# Side-chain changes in a nanobody against a bacterial MaoC family dehydratase

The target, a MaoC family dehydratase: MGQSGLDYVKVGEVFKFSKTVGEADVTLFAGLTGDFSDTHINEQYMQEKSSLGTRIAHGALLVGYMSTVSTHSIAHIIHREGLSDFPVSGGYDRIRFLRPTFLGDTVTVSYEVTEVDREAGRSYAKQEVVNQRGELLAVGTHVMRWAGKLHTTGAA

The starting binder, a 121-residue nanobody: EVQLVESGGGLVQAGGSLRLSCAASGFTFFDTRMDWYRQAPGKQRVVVASITTSGVPYYSNSVKGRFTISRDNAKNTVYLQMNSLKPEDTAVYYCAAEEVDLDEAKDIKYWGQGTQVTVSS

Computed backbone of the complex, before any changes:
């Protein structure tokens, strides 16, 4: 009999997160994920073999920052008393990496709620990642699901 | 068809202000990043300000603190408020729109015709 947390999600709300991508971010992400491609870890290789001239961050690291902003987007909701459900990430649609992210870049990730679907128990948000020069690095759509409290999965 | 029409340029004394407008049509404005570029004589066209679909602005270091980008989605218009103008700001200013092609994983940029800004000392 609680109120859905989705009732507090508003189309047009915008949330932001910003940080500088440093050596530690790339090194830790490589270590965590096992993605040690020369593209991300070998400066001499990139200077000699690529038109980019230096290492770049993993595109997937930016999706991690998208996840951070998605958490911020529901922070004002999840501690309310009497909620009938809780938010889980339902995934991302059509993520695209448009430009490289260089070490030393400061990125800003935005999360704009674009749709609330009460019948499906979902909300959708447009996410964009831009660097300190205003260049678009990544885009995607985040799906937030509002799942009911676990009490039954079926009478059978 | 995509159309971007700049206005508000002109001659102004150093220290003065101008407000540029860019009226947009032919695409879904609220779902499109908008930029202002400028091109000084003999130089390459460079970005001075951008605004995301979510309203997050970016400014180049040369204009930060003096210029403000904004958008009015109801009027399909992006603005550039230029304060404390310097002779170095003299350039043709261009409005640009960035359309993301999700199938090709790239963006496509559309340009206005430009408006002249001249800052006299």

The site lay across the target's strands and neighboring loops. In the starting complex, the nanobody's CDR1 loop reached target K126, G134 and L136. CDR2 hydrogen-bonded to target E112 and E128 and rested against target K16, V130 and the Q132–G134 loop. CDR3 met a basic stretch comprising target R94, R96, L98 and R99.

All structures and outcomes here were computed rather than measured. Numbering is sequential along each chain and follows no antibody scheme. Residues belong to the binder unless marked as the target's.

## 1. R33->K

Against the starting design, R33->K was predicted to make a far better binder. In CDR1, R33 had hydrogen-bonded to the backbone of target G134 and leaned on target L136. Lysine kept only the hydrogen bond, while S54 gained a backbone hydrogen bond to target E128. The slimmer cation may have let CDR2 settle more favorably. K33 was carried forward.

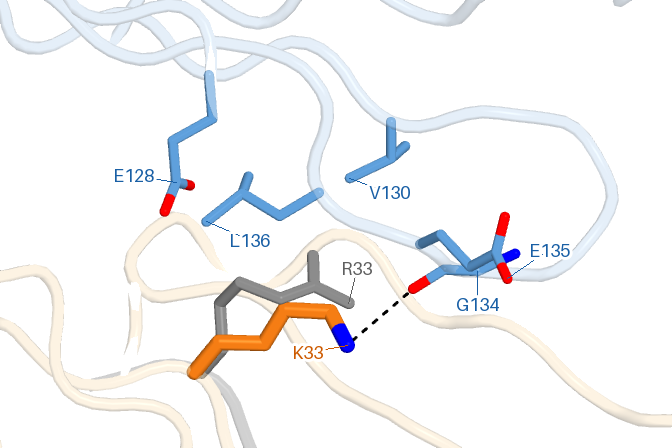
R33->K near target E128, G134 and L136, with the old side chain in gray, the new one in orange and target residues in blue. The close-ups each come from a single predicted structure, whose polar contacts are dashed; the description keeps to bonds found in a majority of the models.

## 2. T52->R

Per the model, T52->R probably lowered affinity sharply. T52 in CDR2 had donated a hydrogen bond to target E128, and the arginine candidate could not be placed reliably. Although arginine can pair with glutamate, it was plausibly too long for a space that suited threonine. T52 stayed.

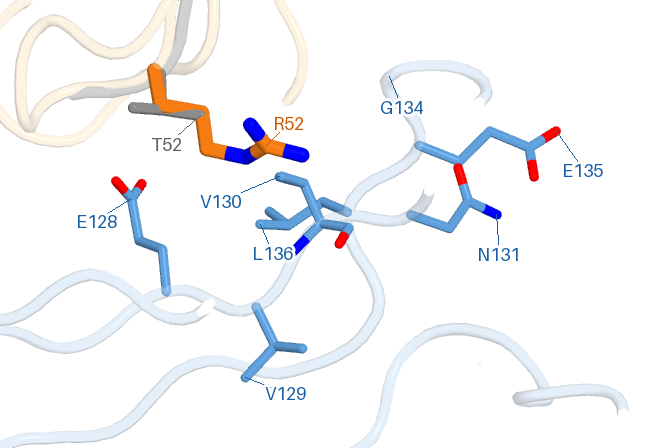
T52->R laid onto the earlier design's pose, near target E128, V130 and L136.

## 3. Y58->W

The predicted consequence of Y58->W was greatly weakened binding. Y58 in CDR2 had lain along target Q132, R133 and G134. Tryptophan still covered the last two, but exchanged its packing on target Q132 for a hydrogen bond to that residue's backbone. The larger ring may have fitted the loop less well, though these contacts hardly explain so large a loss. Tyrosine was retained.

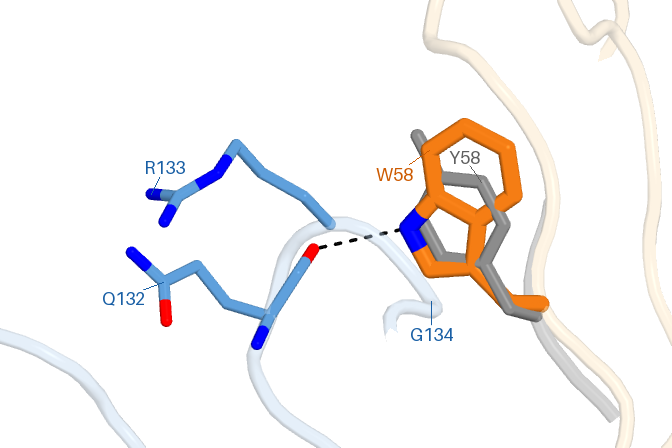
Y58->W beside target Q132, R133 and G134.

## 4. T53->S

In silico, T53->S raised affinity for the target. T53 in CDR2 had both packed against and hydrogen-bonded to target K126 and E128. Serine kept the side-chain hydrogen bonds, although this model lacked the packing and a backbone hydrogen bond to target E128. The hydroxyl therefore seemed to be the useful part, and threonine's methyl group perhaps crowded it. S53 joined the running best.

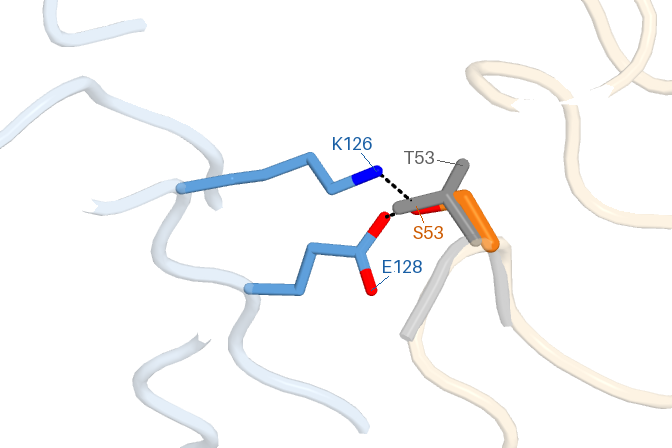
T53->S beside target K126 and E128.

## 5. S50->N

For S50->N, computed binding showed a large loss relative to the running best. S50 in CDR2 had only grazed target G134, and asparagine merely brushed target R133 and G134. Elsewhere, however, S54 stopped packing against target E112, and Y58 against target Q132. A residue with little direct contact can still matter, here possibly by positioning the rest of its loop. The change was dropped.

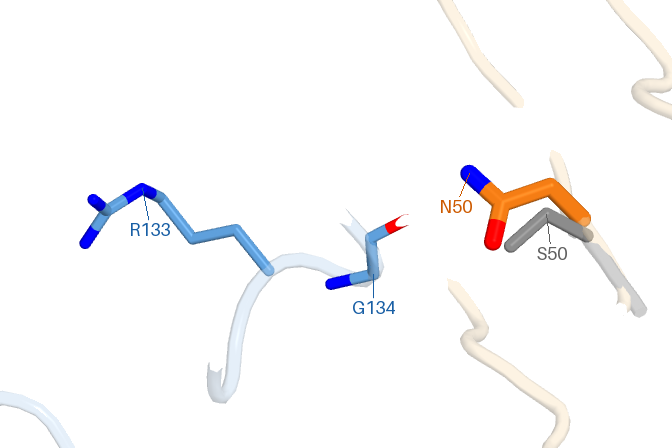
S50->N near target R133 and G134.

## 6. V100->G

Relative to the running best, V100->G seemed to strongly disfavor the modelled complex. V100 in CDR3 had nestled against target L98 and V139, whereas glycine yielded no dependable arrangement. Glycine removes hydrophobic surface and loosens the backbone, and either effect could have been responsible. V100 was kept.

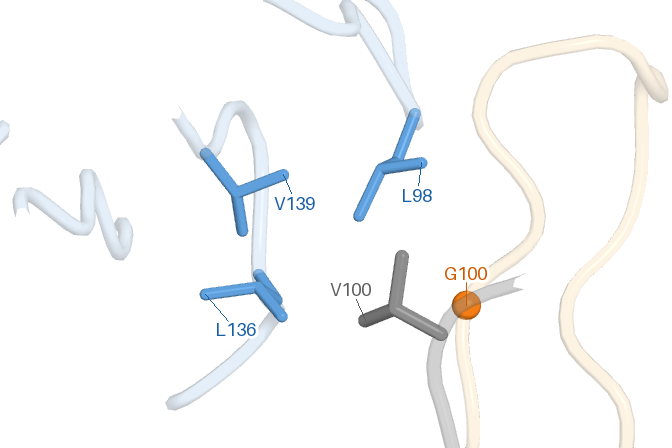
V100->G overlaid on the earlier design's pose, with target L98, L136 and V139.

## 7. A105->Q

Against the running best, A105->Q was predicted to leave a much poorer binder. The methyl group of A105 in CDR3 had touched target R96. With glutamine the binding geometry was uncertain, so crowding by the longer, polar side chain is only a possible explanation. Alanine remained.

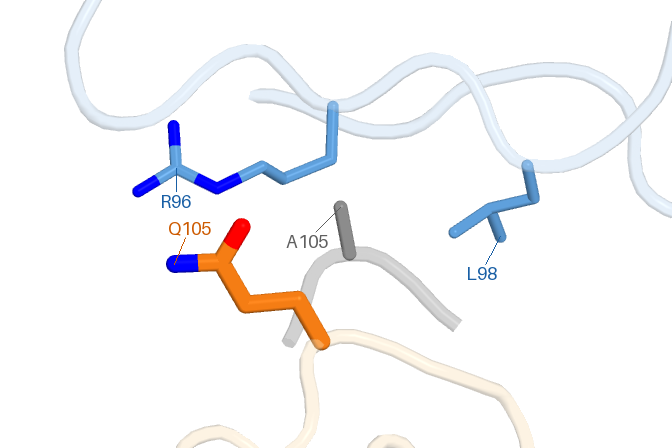
A105->Q laid onto the earlier design's pose, beside target R96 and L98.

## 8. V56->N

Per the model, V56->N probably reduced affinity by a wide margin. V56 in CDR2 had rested on target K16, and no trustworthy complex emerged with asparagine. Lysine has a long hydrocarbon stem beneath its charge, which may have favored a nonpolar partner over an amide. The candidate was set aside.

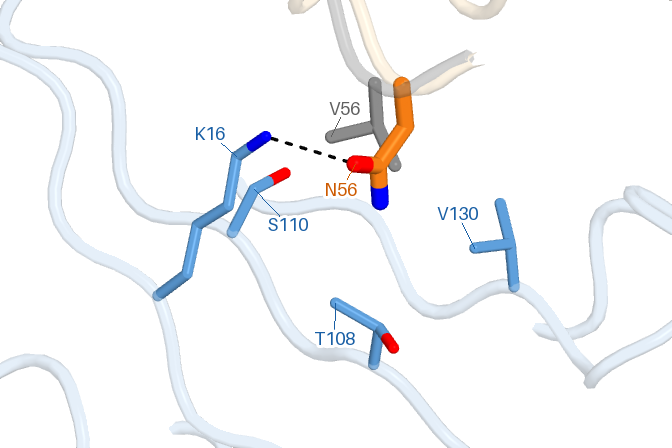
V56->N near target K16, T108, S110 and V130.

## 9. A105->E

The computed consequence of A105->E was much weaker binding. Alanine's neighbor, target R96, could in principle have offered glutamate a salt bridge, but the model found no convincing placement. Since the neutral glutamine also fared badly, size or polarity seemed a likelier cause than charge. A105 again stayed.

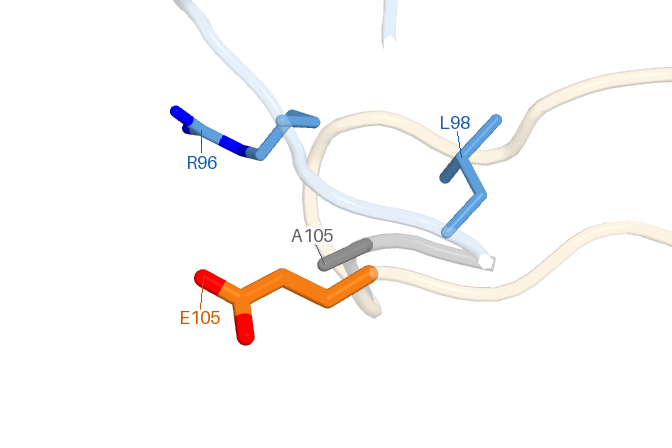
A105->E beside target R96 and L98.

## 10. S53->T/L102->E

In silico, S53->T/L102->E lowered affinity steeply. S53 had hydrogen-bonded to target K126 and E128, while L102 in CDR3 had packed against target R94 and made a backbone hydrogen bond to target R96. The new contacts could not be assigned with confidence. Threonine had already ranked below serine at position 53, but this candidate alone could not divide the loss between its changes. Neither was kept.

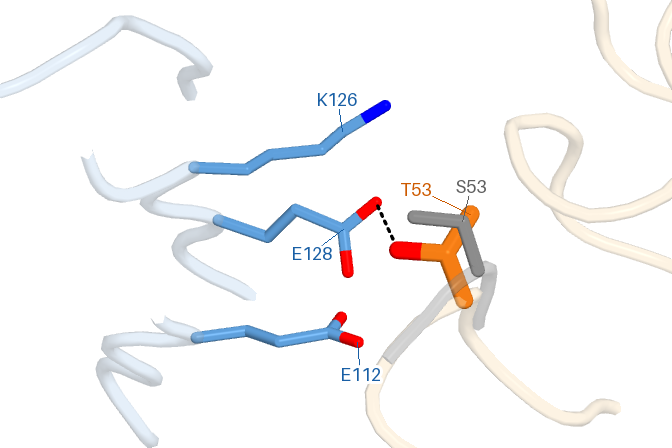
S53->T near target E112, K126 and E128.

## 11. L102->E

For L102->E alone, predicted binding fell far below the running best. Leucine's contacts with target R94 and R96 gave way to an unresolved interface, so this change was damaging even with S53 intact. Nearby arginines did not guarantee a home for an acid, perhaps because this position needed nonpolar bulk against their stems. The running best was unchanged.

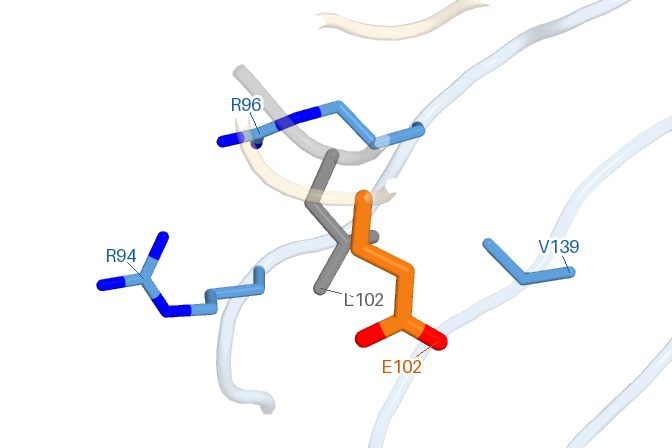
L102->E among target R94, R96 and V139.

## 12. Y58->Q

Relative to the running best, Y58->Q appeared to make complex formation far less favorable in the model. Tyrosine had covered target Q132, R133 and G134, and the glutamine candidate had no reliable bound position. Taken with the tryptophan result, this suggested that the target loop suited a ring of tyrosine's size and shape. Y58 stayed.

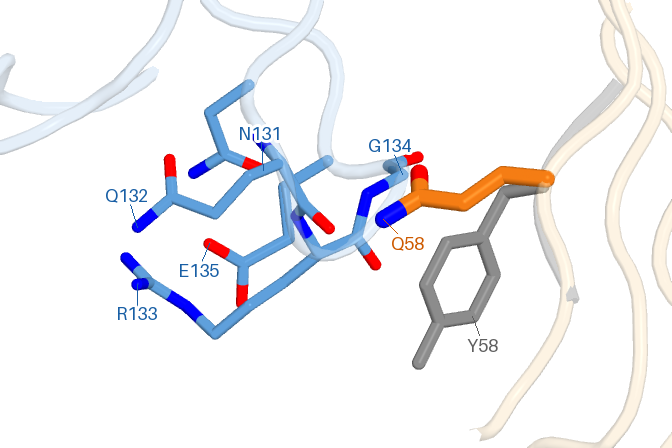
Y58->Q superimposed on the earlier design's pose, along target N131 to E135.

## 13. L102->T

Against the running best, L102->T was predicted to give a far poorer binder. Threonine kept the backbone hydrogen bond to target R96 and packed against that residue. It also replaced leucine's packing on target R94 with backbone and side-chain hydrogen bonds. Such bonds must repay the cost of displacing water, and here they may not have offset the lost hydrophobic bulk. The change was not adopted.

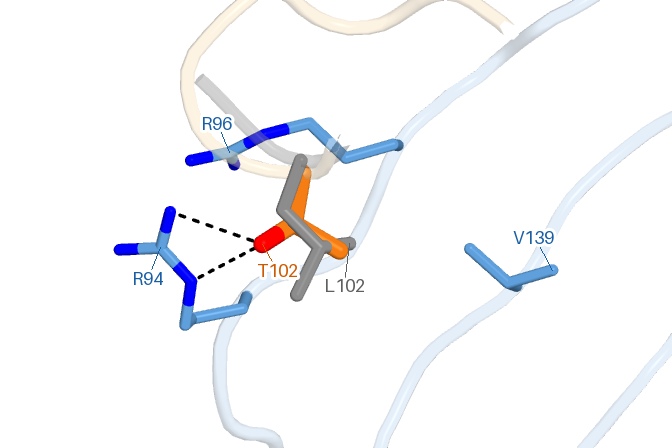
L102->T among target R94, R96 and V139.

## 14. L102->W/D107->L

Per the model, L102->W/D107->L probably boosted affinity greatly. W102 kept leucine's packing on target R94 and its backbone hydrogen bond to target R96, and spread onto target I95, R96 and V139. Also in CDR3, position 107 traded a salt bridge with target R99 for nonpolar contact with target L98. D103 lost its salt bridge to target R94, and A105 its contact with target R96.

Broader hydrophobic burial plausibly outweighed the lost ion pairs, but neither change was tested alone, so the credit belongs to the pair. Both were carried forward.

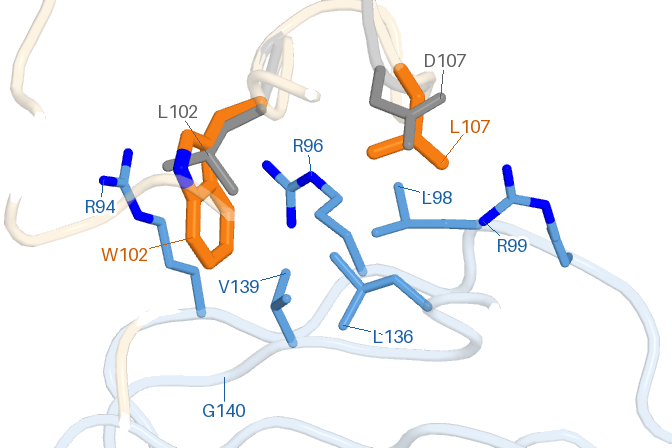
L102->W/D107->L with target R94, R96, L98, R99 and V139.

## 15. V56->A

The predicted consequence of V56->A was weakened binding. Valine had sat against target K16, which alanine scarcely reached. S54 lost its hydrogen bond to target E112 and gained one to target E128, while F30 in CDR1 lost its packing on target T114 and K126. Together with the asparagine result, this suggested that valine's nonpolar bulk helped seat the binder. V56 was retained.

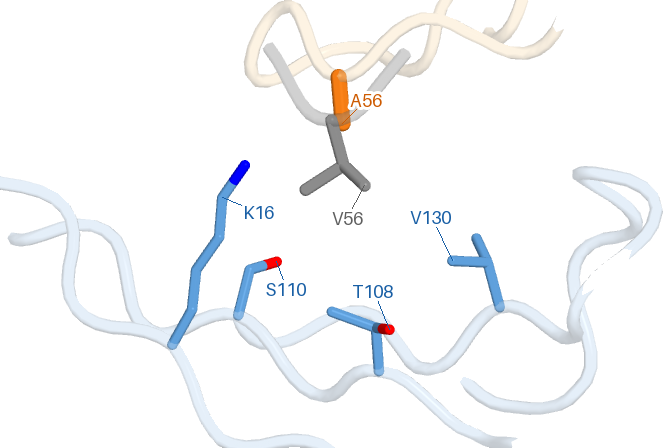
V56->A near target K16, T108, S110 and V130.

## The final design

The best design overall was candidate 14: EVQLVESGGGLVQAGGSLRLSCAASGFTFFDTKMDWYRQAPGKQRVVVASITSSGVPYYSNSVKGRFTISRDNAKNTVYLQMNSLKPEDTAVYYCAAEEVDWDEAKLIKYWGQGTQVTVSS

It carried R33->K/T53->S/L102->W/D107->L and was predicted to bind far better than the start, with a confidently modelled interface.

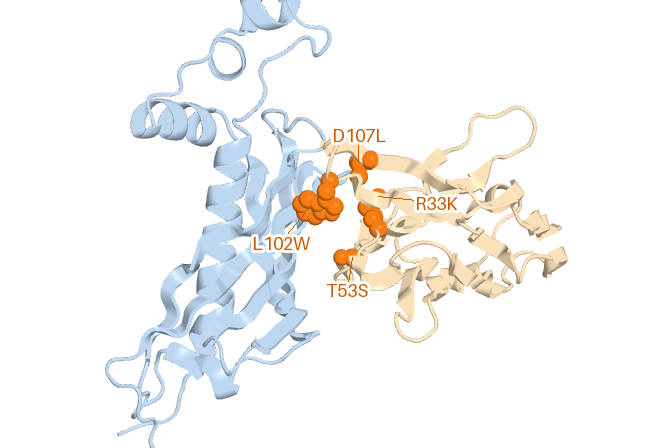
The whole final complex, with the target in pale blue, the binder in pale orange and side chains that differ from the start as orange spheres.

## What this target wants from a binder

Around target E112, K126 and E128, the predictions favored small hydroxyl-bearing side chains, supplied by T52, S53 and S54. Beside them, they favored a small residue at 50, valine at 56 against target K16, and tyrosine at 58 along the target's Q132–G134 loop. Lysine was preferred to arginine at 33 for reaching the backbone of target G134.

In CDR3, the predictions favored hydrophobic side chains despite the target's arginines. V100, W102 and L107 together covered target R94, I95, R96, L98 and V139, while position 105 did best as alanine. The packing of F30 and the salt bridges from D31 to target K126 and from E98 to target R99 completed the interface, although these positions, like S54, were never varied.

The models argued against longer side chains at 50, 52 and 105, against stripping nonpolar bulk from 56, 100 or 102, and against tryptophan or glutamine at 58. They also gave no support to placing glutamate at 102 or 105 simply because a target arginine lay nearby.